# Varying an antibody Fv against a fungal ketoreductase domain

The surface our binder covered was a helix and the loop leading into it, together with neighboring strands. It belonged to a ketoreductase (KR) domain-containing protein from Fusarium oxysporum.

Target sequence: MSSYVISGVSRGIGFELLRQLSENPANSVFGLVRNKAAVETKVAAEIGRSNIYIIQADTTDPDALKKAAQVVSEKTNGTLDYIIA

Starting Fv: VH: QVQLVQSGGGVVQPRRSLRLSCAASGFTFSHYLMHWVRQAPGKGLEWVAVISGDGDDKYYADSVKGRFTVSRDNSKNTLYLQMNSLRAEDTSVYYCARGFFYAGPGSSVTSYFDTWGQGTLVTVSS VL: QPVLTQPPSASGSPGQRVTISCSGSSSNTGGLYINWYQQLPGTAPKLLIYSNNNRPSGVPDRFSGSKSGTSASLAISGLQSEDEAVYYCAAGVSFLGIWFVFGGGTKLTVL

Backbone model:
Amino acid sequence: MSSYVISGVSRGIGFELLRQLSENPANSVFGLVRNKAAVETKVAAEIGRSNIYIIQADTTDPDALKKAAQVVSEKTNGTLDYIIA
Amino acid sequence: QVQLVQSGGGVVQPRRSLRLSCAASGFTFSHYLMHWVRQAPGKGLEWVAVISGDGDDKYYADSVKGRFTVSRDNSKNTLYLQMNSLRAEDTSVYYCARGFFYAGPGSSVTSYFDTWGQGTLVTVSS
Amino acid sequence: QPVLTQPPSASGSPGQRVTISCSGSSSNTGGLYINWYQQLPGTAPKLLIYSNNNRPSGVPDRFSGSKSGTSASLAISGLQSEDEAVYYCAAGVSFLGIWFVFGGGTKLTVL
């Protein structure tokens, strides 16, 4: 089981990473985005996997990053294997 | 069966343009990065360009930046390379390739090329 | 961006084990994931090893890859005449930009 945090997953290469890494259901794949609702709708329509977790985070906002880190910690029991920027 | 079939090569004079095509089948084309890789006669492989599945991100080797444009039409399952201002040193066999990501410890993402087209020769000759 | 250096040639007899090296040009290459491609005469390259040591389906287990620091190796055990080809190592990195590089290639001759 591997866990990944990817920034910038709404489109382009970040979205492709989200799709490919989530193909293994043992992976937990976290995407950091500015607009959670829009990206969750896109992910549900285009990928539709339960091992993807979209987290709203402005990477310039320390409070938002702390909240994102808490969500990841809860899902991974305090472990995180990979961070992708 | 995953397949990439290339077309559009030929002999062209310097400073002219040429467009290469790579038709994909056997997989969901829009889900994959696509690459162009070239090989000058008797020489090694040189990466040229990459485009994301949705077409939003494009990157180029310094040797072709500003002269070549990669694009795709996902409704036609086709990858393109527009080559402008061609030079003699652009003479090569051009391959299209399907990319996969790998992400592991140490933070970097890499792409490897699991399926290649058959290659098409571009000769730039005065 | 790093330079990947390979010996220009290698040789071995049928049944032997041959290794082909791939050396990075700087200390930063220690974090790179090395892929290997086989190019038989007159054909397109074929993926042989990805991400240092992973073998795709359909590649015989006599092909193996390894990496230590800035140096990577492709090993071919039980060498066969059809293994005569050019072998390329390659890397690509997305950090601070997208770039991809191939080694110069190693021509393997089966004696």
């Amino acid at each position: 089981m591997s866990s990944y945090v990817i920034s910038g997953v709404s489109r382009g290469i970040g979205f492709e990473l989200l799709r490919q890494l989530s193909e293994n259901p043992a992976n937990s794949v976290f995407g950091l985005v500015r607009n959670k609702a829009a990206v969750e709708t896109k992910v549900a329509a285009e990928i539709g996997r339960s091992n993807i977790y979209i987290i709203q985070a402005d990477t310039t906002d320390p409070d938002a990053l702390k909240k994102a880190a808490q969500v990841v910690s809860e899902k991974t029991n305090g472990t995180l294997d990979y961070i992708i920027a | 069966q995953v397949q990439l079939v290339q077309s559009g090569g030929g002999v062209v004079q310097p400073r002219r343009s040429l467009r290469l095509s790579c038709a994909a089948s056997g997989f969901t084309f829009s889900h994959y990065l696509m690459h162009w890789v070239r090989q000058a006669p008797g020489k090694g492989l040189e990466w040229v360009a990459v485009i994301s599945g949705d077409g939003d991100d494009k990157y180029y080797a310094d040797s072709v930046k500003g002269r070549f444009t990669v694009s795709r039409d996902n409704s036609k399952n086709t990858l393109y390379l527009q080559m402008n201002s061609l030079r003699a040193e652009d003479t090569s066999v051009y391959y299209c390739a399907r990319g996969f990501f790998y992400a592991g410890p140490g933070s970097s993402v890499t792409s490897y090329f699991d399926t290649w087209g058959q290659g098409t020769l571009v000769t730039v000759s005065s | 961006q790093p330079v990947l250096t390979q010996p220009p040639s290698a040789s071995g007899s049928p049944g032997q084990r041959v290794t082909i090296s791939c050396s990075g040009s700087s200390s930063n290459t220690g974090g790179l994931y090395i892929n290997w491609y086989q190019q038989l005469p007159g054909t397109a390259p074929k993926l042989l090893i990805y991400s240092n040591n992973n073998r795709p389906s359909g590649v015989p287990d006599r092909f193996s890859g390894s990496k230590s620091g800035t140096s990577a190796s492709l090993a071919i055990s039980g060498l066969q005449s059809e293994d005569e080809a050019v072998y390329y190592c390659a890397a690509g990195v997305s950090f601070l930009g997208i770039w991809f590089v191939f080694g110069g290639g190693t021509k393997l001759t089966v004696l």

Numbering is sequential along each chain; binder residues are marked VH or VL, and unmarked ones are the target's. Every structure and binding outcome here came from computation, not experiment.

At the outset, CDR-H2 lay against Arg11, Gly12 and Ile13, while CDR-H3 reached across the helix to Tyr4 and Ile84.

## Phenylalanine in place of VH Tyr59

We began in CDR-H2, with phenylalanine in place of VH Tyr59, and predicted affinity held steady. Either ring rested on Ile13, suggesting that the hydroxyl added little. The starting design remained the current lead.

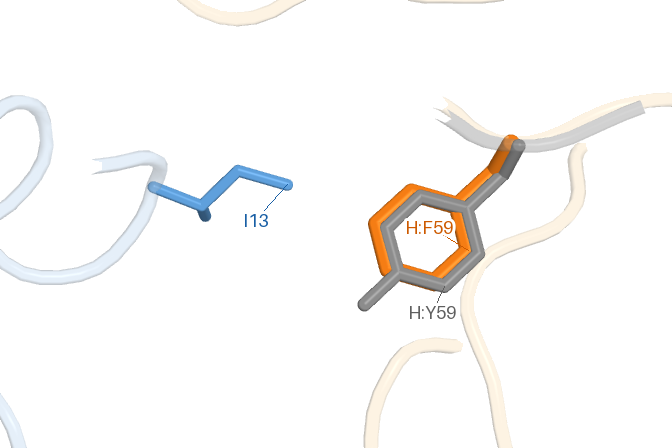
Phenylalanine in place of VH Tyr59 beside Ile13, with the old side chain gray, the new one orange and target residues blue. Throughout, dashed lines are the polar contacts of just the one model drawn; some don't hold up in repeat predictions, and the text doesn't count them.

## Asparagine in place of VH Gly53

With asparagine in place of VH Gly53, predicted affinity fell sharply. The glycine had only grazed Glu16, and the variant could not be placed reliably on the target. Perhaps this turn needed glycine's small size or backbone freedom, so the glycine stayed.

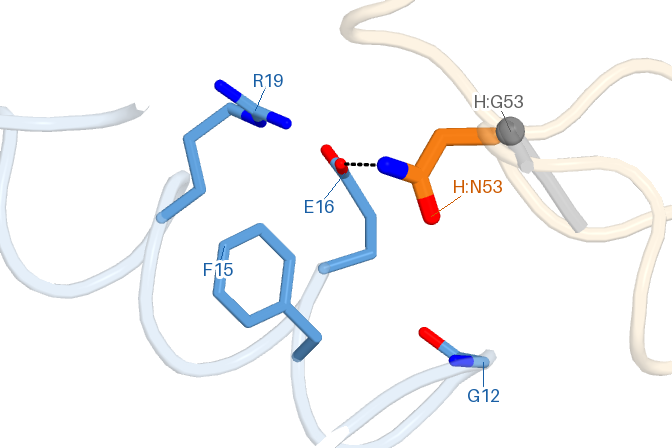
Asparagine in place of VH Gly53, with Gly12, Phe15, Glu16 and Arg19.

## Lysine in place of VH Gly104

In CDR-H3, lysine in place of VH Gly104 was expected to enhance affinity. The glycine had merely brushed Tyr82, whereas the lysine's backbone hydrogen-bonded to Tyr4. The backbones of VH Gly106 and VH Ser107 gained bonds to Ser2 and Tyr4, respectively, and VH Pro105 settled on Ala26. The benefit probably came from loop shape more than charge. This became the current lead.

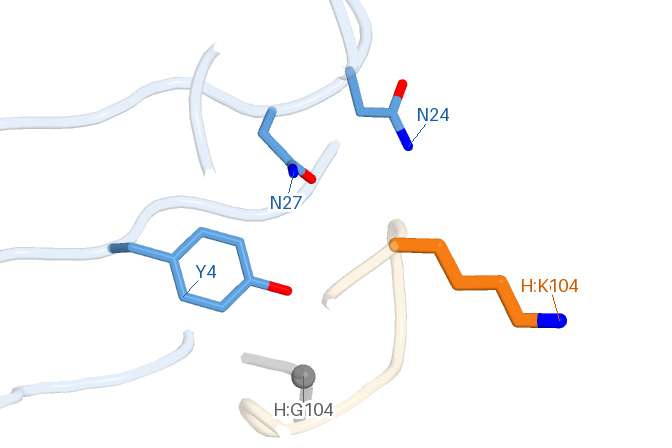
Lysine in place of VH Gly104, with Tyr4, Asn24 and Asn27, the old binder overlaid on the new pose.

## Leucine in place of VH Ser52

Back in CDR-H2, leucine in place of VH Ser52 gave what was expected to be a much weaker binder. Serine had fitted against Gly12 and Ile13; with leucine, no dependable pose emerged. The space was probably too tight, and we kept serine.

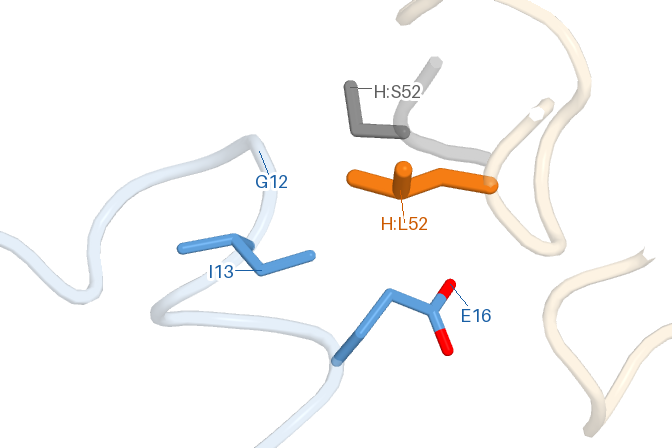
Leucine in place of VH Ser52, with Gly12, Ile13 and Glu16.

## Glycine in place of VH Phe101

Predicted affinity decreased steeply with glycine in place of VH Phe101. This CDR-H3 residue had lain across Glu16, Leu17 and Gln20, its backbone bonded to Gln20. Without the ring, the binding pose became uncertain, suggesting that it anchored the loop on the helix. Phenylalanine stayed.

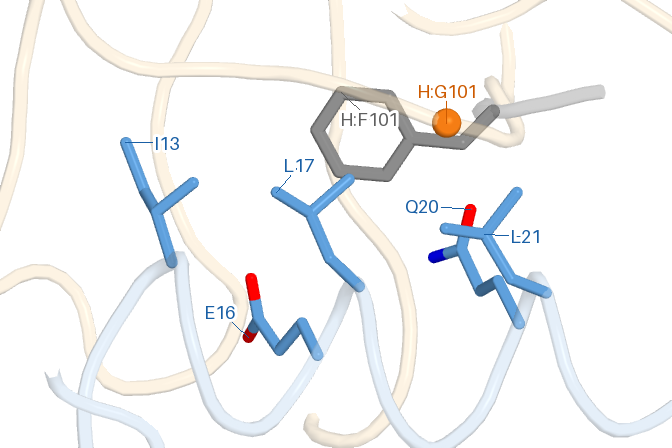
Glycine in place of VH Phe101, with Ile13, Glu16, Leu17, Gln20 and Leu21.

## Histidine in place of VL Ser94

In CDR-L3, histidine in place of VL Ser94 left predicted affinity about the same. Serine had made no lasting contact, and histidine only skimmed Ile13, as might suit a peripheral position. The current lead stood.

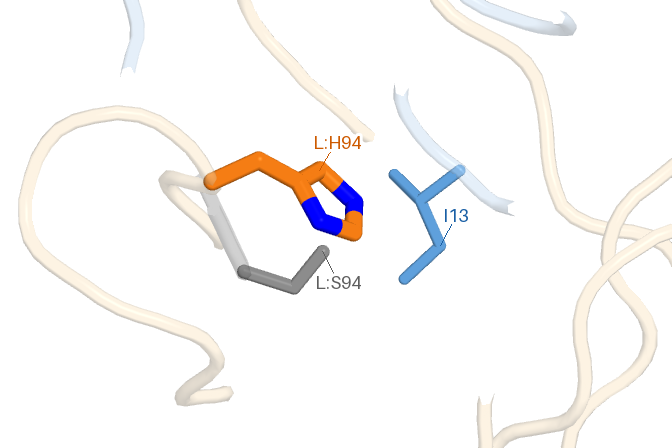
Histidine in place of VL Ser94, near Ile13.

## Lysine in place of VH Phe100, glycine in place of VH Ala103

The next variant combined lysine in place of VH Phe100 with glycine in place of VH Ala103, and predicted affinity rose. The phenylalanine had grazed Gln20 and Glu23; lysine grazed only Gln20. Glycine gave up alanine's contact with Tyr4 but kept the backbone bond to Asn27. Meanwhile, VH Phe101 gained contact with Ile13, and VH Gly106 lost its bond to Ser2. The loop may have seated better, though neither substitution could be credited alone. Both entered the current lead.

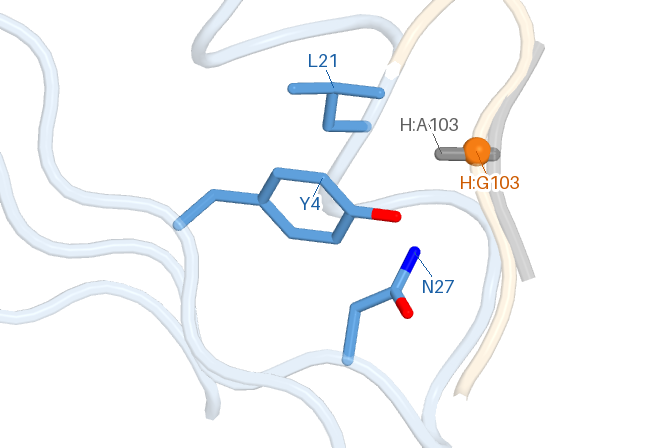
Glycine in place of VH Ala103, with Tyr4, Leu21 and Asn27.

## Tyrosine in place of VH Gly103

Tyrosine in place of VH Gly103 was expected to reduce affinity greatly. The ring pressed against Tyr4 and Leu21, but the backbone bond to Asn27 disappeared. VH Phe101 also let go of Ile13 and Glu16, and VH Pro105 of Ser2. Apparently the added bulk displaced the loop, costing more than it gained. We retained glycine.

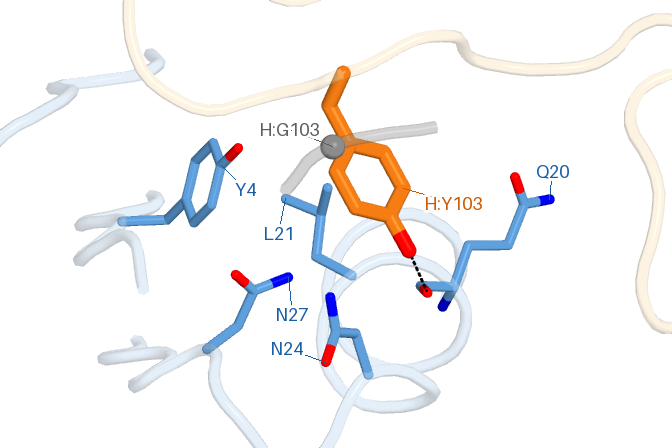
Tyrosine in place of VH Gly103, with Tyr4, Gln20, Leu21, Asn24 and Asn27.

## Alanine in place of VH Gly103, leucine in place of VH Ser107

With alanine in place of VH Gly103 and leucine in place of VH Ser107, predicted affinity fell a long way. Alanine touched Tyr4 but lacked the Asn27 bond; leucine kept the backbone bond to Tyr82 and lost that to Tyr4. Despite new contacts elsewhere, including CDR-L3 on Leu17 and Ala85, VH Phe101 slipped off Ile13 and Glu16. Alanine had bonded to Asn27 in an earlier design, so its methyl group was not necessarily the cause. Neither substitution was kept.

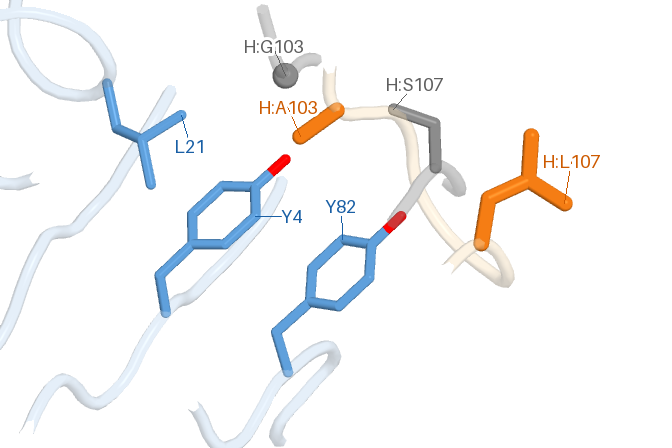
Alanine in place of VH Gly103 and leucine in place of VH Ser107, with Tyr4, Leu21 and Tyr82.

## Aspartate in place of VH Gly103, asparagine in place of VH Ser107

Aspartate in place of VH Gly103, paired with asparagine in place of VH Ser107, was expected to make a far weaker binder. Glancing contacts replaced these positions' backbone bonds to Asn27, Tyr4 and Tyr82, and VH Pro105 left Ser2 and Ala26. A charge beside Leu21 may have been costly, but the two effects could not be separated. We dropped both.

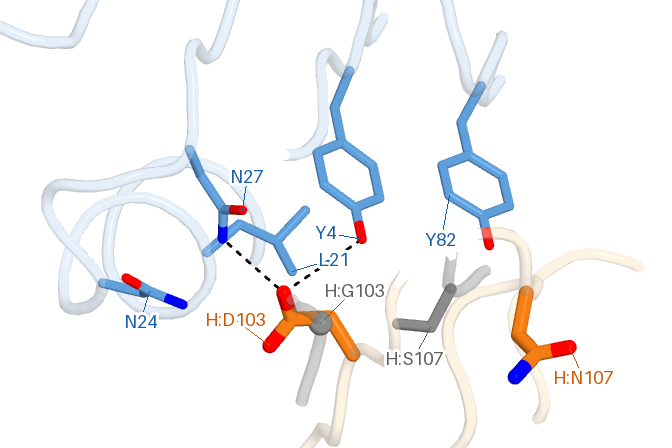
Aspartate in place of VH Gly103 and asparagine in place of VH Ser107, with Tyr4, Leu21, Asn24, Asn27 and Tyr82.

## Aspartate in place of VH Ser108

Further along CDR-H3, aspartate in place of VH Ser108 made little difference to predicted affinity. It still leaned on Tyr82, although serine's backbone bond there was gone and VL Ile98 lost touch with Ile13. Those contacts seemed dispensable here, and the current lead was unchanged.

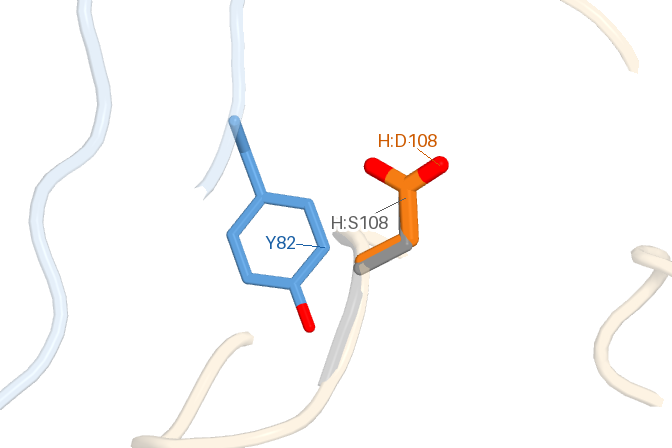
Aspartate in place of VH Ser108, beside Tyr82.

## Tyrosine in place of VL Leu96

Returning to CDR-L3, we came to tyrosine in place of VL Leu96, and predicted affinity increased. Leucine had held no stable contact. Tyrosine nestled among Ile13, Leu17, Ile84 and Ala85 and hydrogen-bonded to the backbones of Ser7 and Gly14, while VL Phe95 gained contact with Leu17. A hydrophobic ring with a polar tip plausibly suited this greasy patch lined with backbone groups. This variant became the current lead.

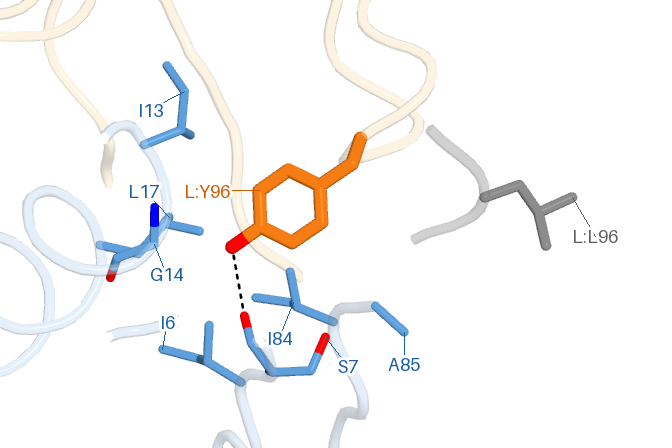
Tyrosine in place of VL Leu96, with Ile6, Ser7, Ile13, Gly14, Leu17, Ile84 and Ala85, the old binder overlaid on the new pose.

## Tryptophan in place of VH Tyr102

With tryptophan in place of VH Tyr102, in CDR-H3, predicted affinity hardly moved. Each ring just brushed Leu21. VH Lys100 gained a salt bridge to Glu23 and VH Gly103 a backbone bond to Asn24, but VH Phe101 lost packing against Gln20, and VH Val109 against Ile84. These shifts may have canceled out, and tyrosine stayed.

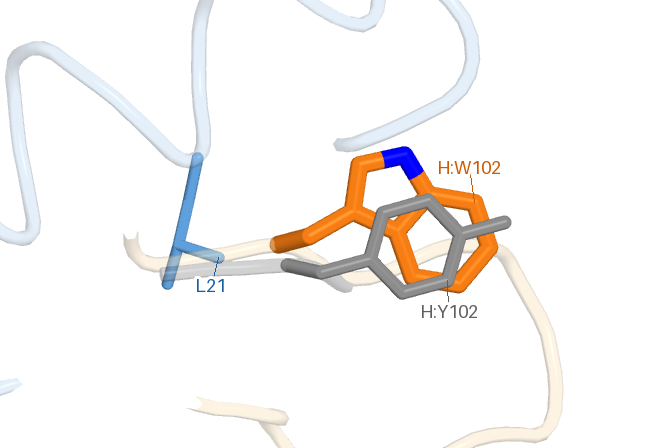
Tryptophan in place of VH Tyr102, near Leu21.

## Threonine in place of VH Ser52, valine in place of VL Phe95

Predicted affinity fell heavily with threonine in place of VH Ser52 and valine in place of VL Phe95. Threonine preserved the contacts with Gly12 and Ile13, but nearby VH Asp57 no longer nestled against either. Valine kept Ile84 but not Leu17, and VL Tyr96 lost its Ser7 bond. Crowding in CDR-H2, the missing ring, or both could have been responsible. Neither substitution went forward.

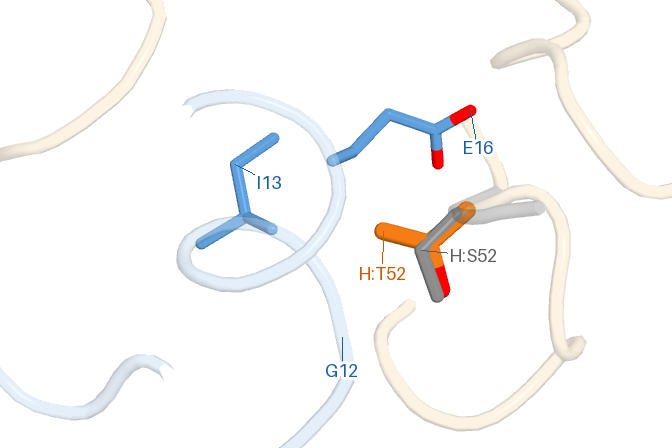
Threonine in place of VH Ser52, with Gly12, Ile13 and Glu16.

## Methionine in place of VL Phe95

Methionine in place of VL Phe95 was expected to reduce affinity. Phenylalanine had covered Leu17 and Ile84, whereas methionine found no steady hold. VL Tyr96 traded its Ser7 bond for one to the Ala85 backbone, and VH Leu33 left Ile13. The rigid ring probably both covered the patch and supported its neighbor, so it stayed.

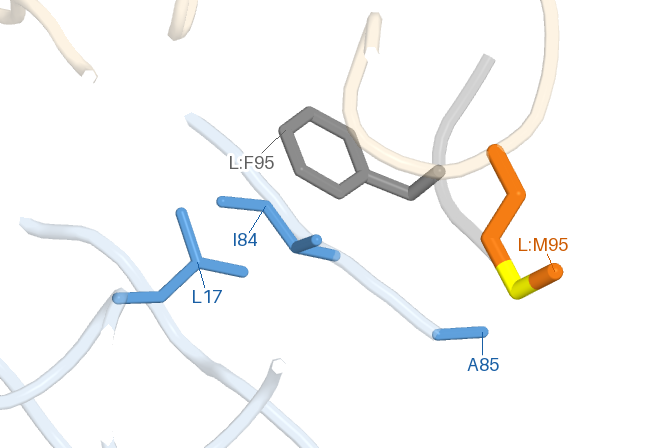
Methionine in place of VL Phe95, with Leu17, Ile84 and Ala85.

## What this target asked of a binder

The best design carried VH Lys100, VH Gly103, VH Lys104 and VL Tyr96. It had a confidently modelled interface and was expected to be a much stronger binder than the start.

Final Fv: VH: QVQLVQSGGGVVQPRRSLRLSCAASGFTFSHYLMHWVRQAPGKGLEWVAVISGDGDDKYYADSVKGRFTVSRDNSKNTLYLQMNSLRAEDTSVYYCARGKFYGKPGSSVTSYFDTWGQGTLVTVSS VL: QPVLTQPPSASGSPGQRVTISCSGSSSNTGGLYINWYQQLPGTAPKLLIYSNNNRPSGVPDRFSGSKSGTSASLAISGLQSEDEAVYYCAAGVSFYGIWFVFGGGTKLTVL

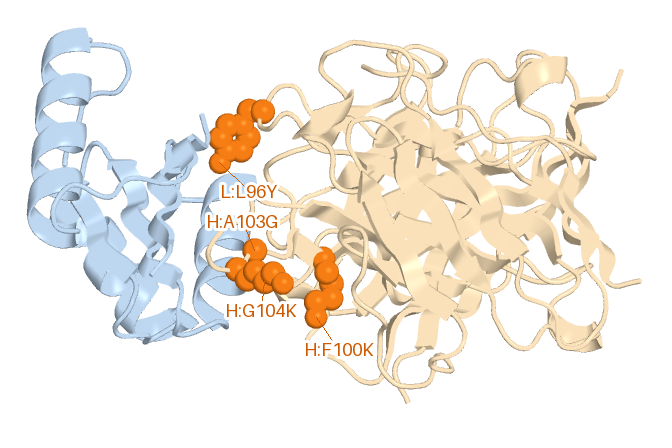
The final complex, target pale blue and binder pale orange, with side chains that differ from the start as orange spheres.

The predictions favored aromatic cover for the hydrophobic surface around Ile13, Leu17 and Ile84: phenylalanine at VH 101 and VL 95, and tyrosine at VL 96, where it also reached the target's backbone. They favored a CDR-H3 whose backbone bonded to Tyr4, Asn27 and Tyr82, as it did with glycine at VH 103, lysine at VH 104 and serine at VH 107. Beside Gly12 and Ile13, they preferred a compact VH Ser52 and VH Gly53, with the neighboring aspartates engaging Arg11 and the target's backbone throughout the best design's CDR-H2 contact.

VH 59, VH 102, VH 108 and VL 94 tolerated the substitutions tried. The things to avoid, by these predictions, were bulk at VH 52, 53 or 103, loss of the anchoring rings, and new contacts bought by unseating CDR-H3.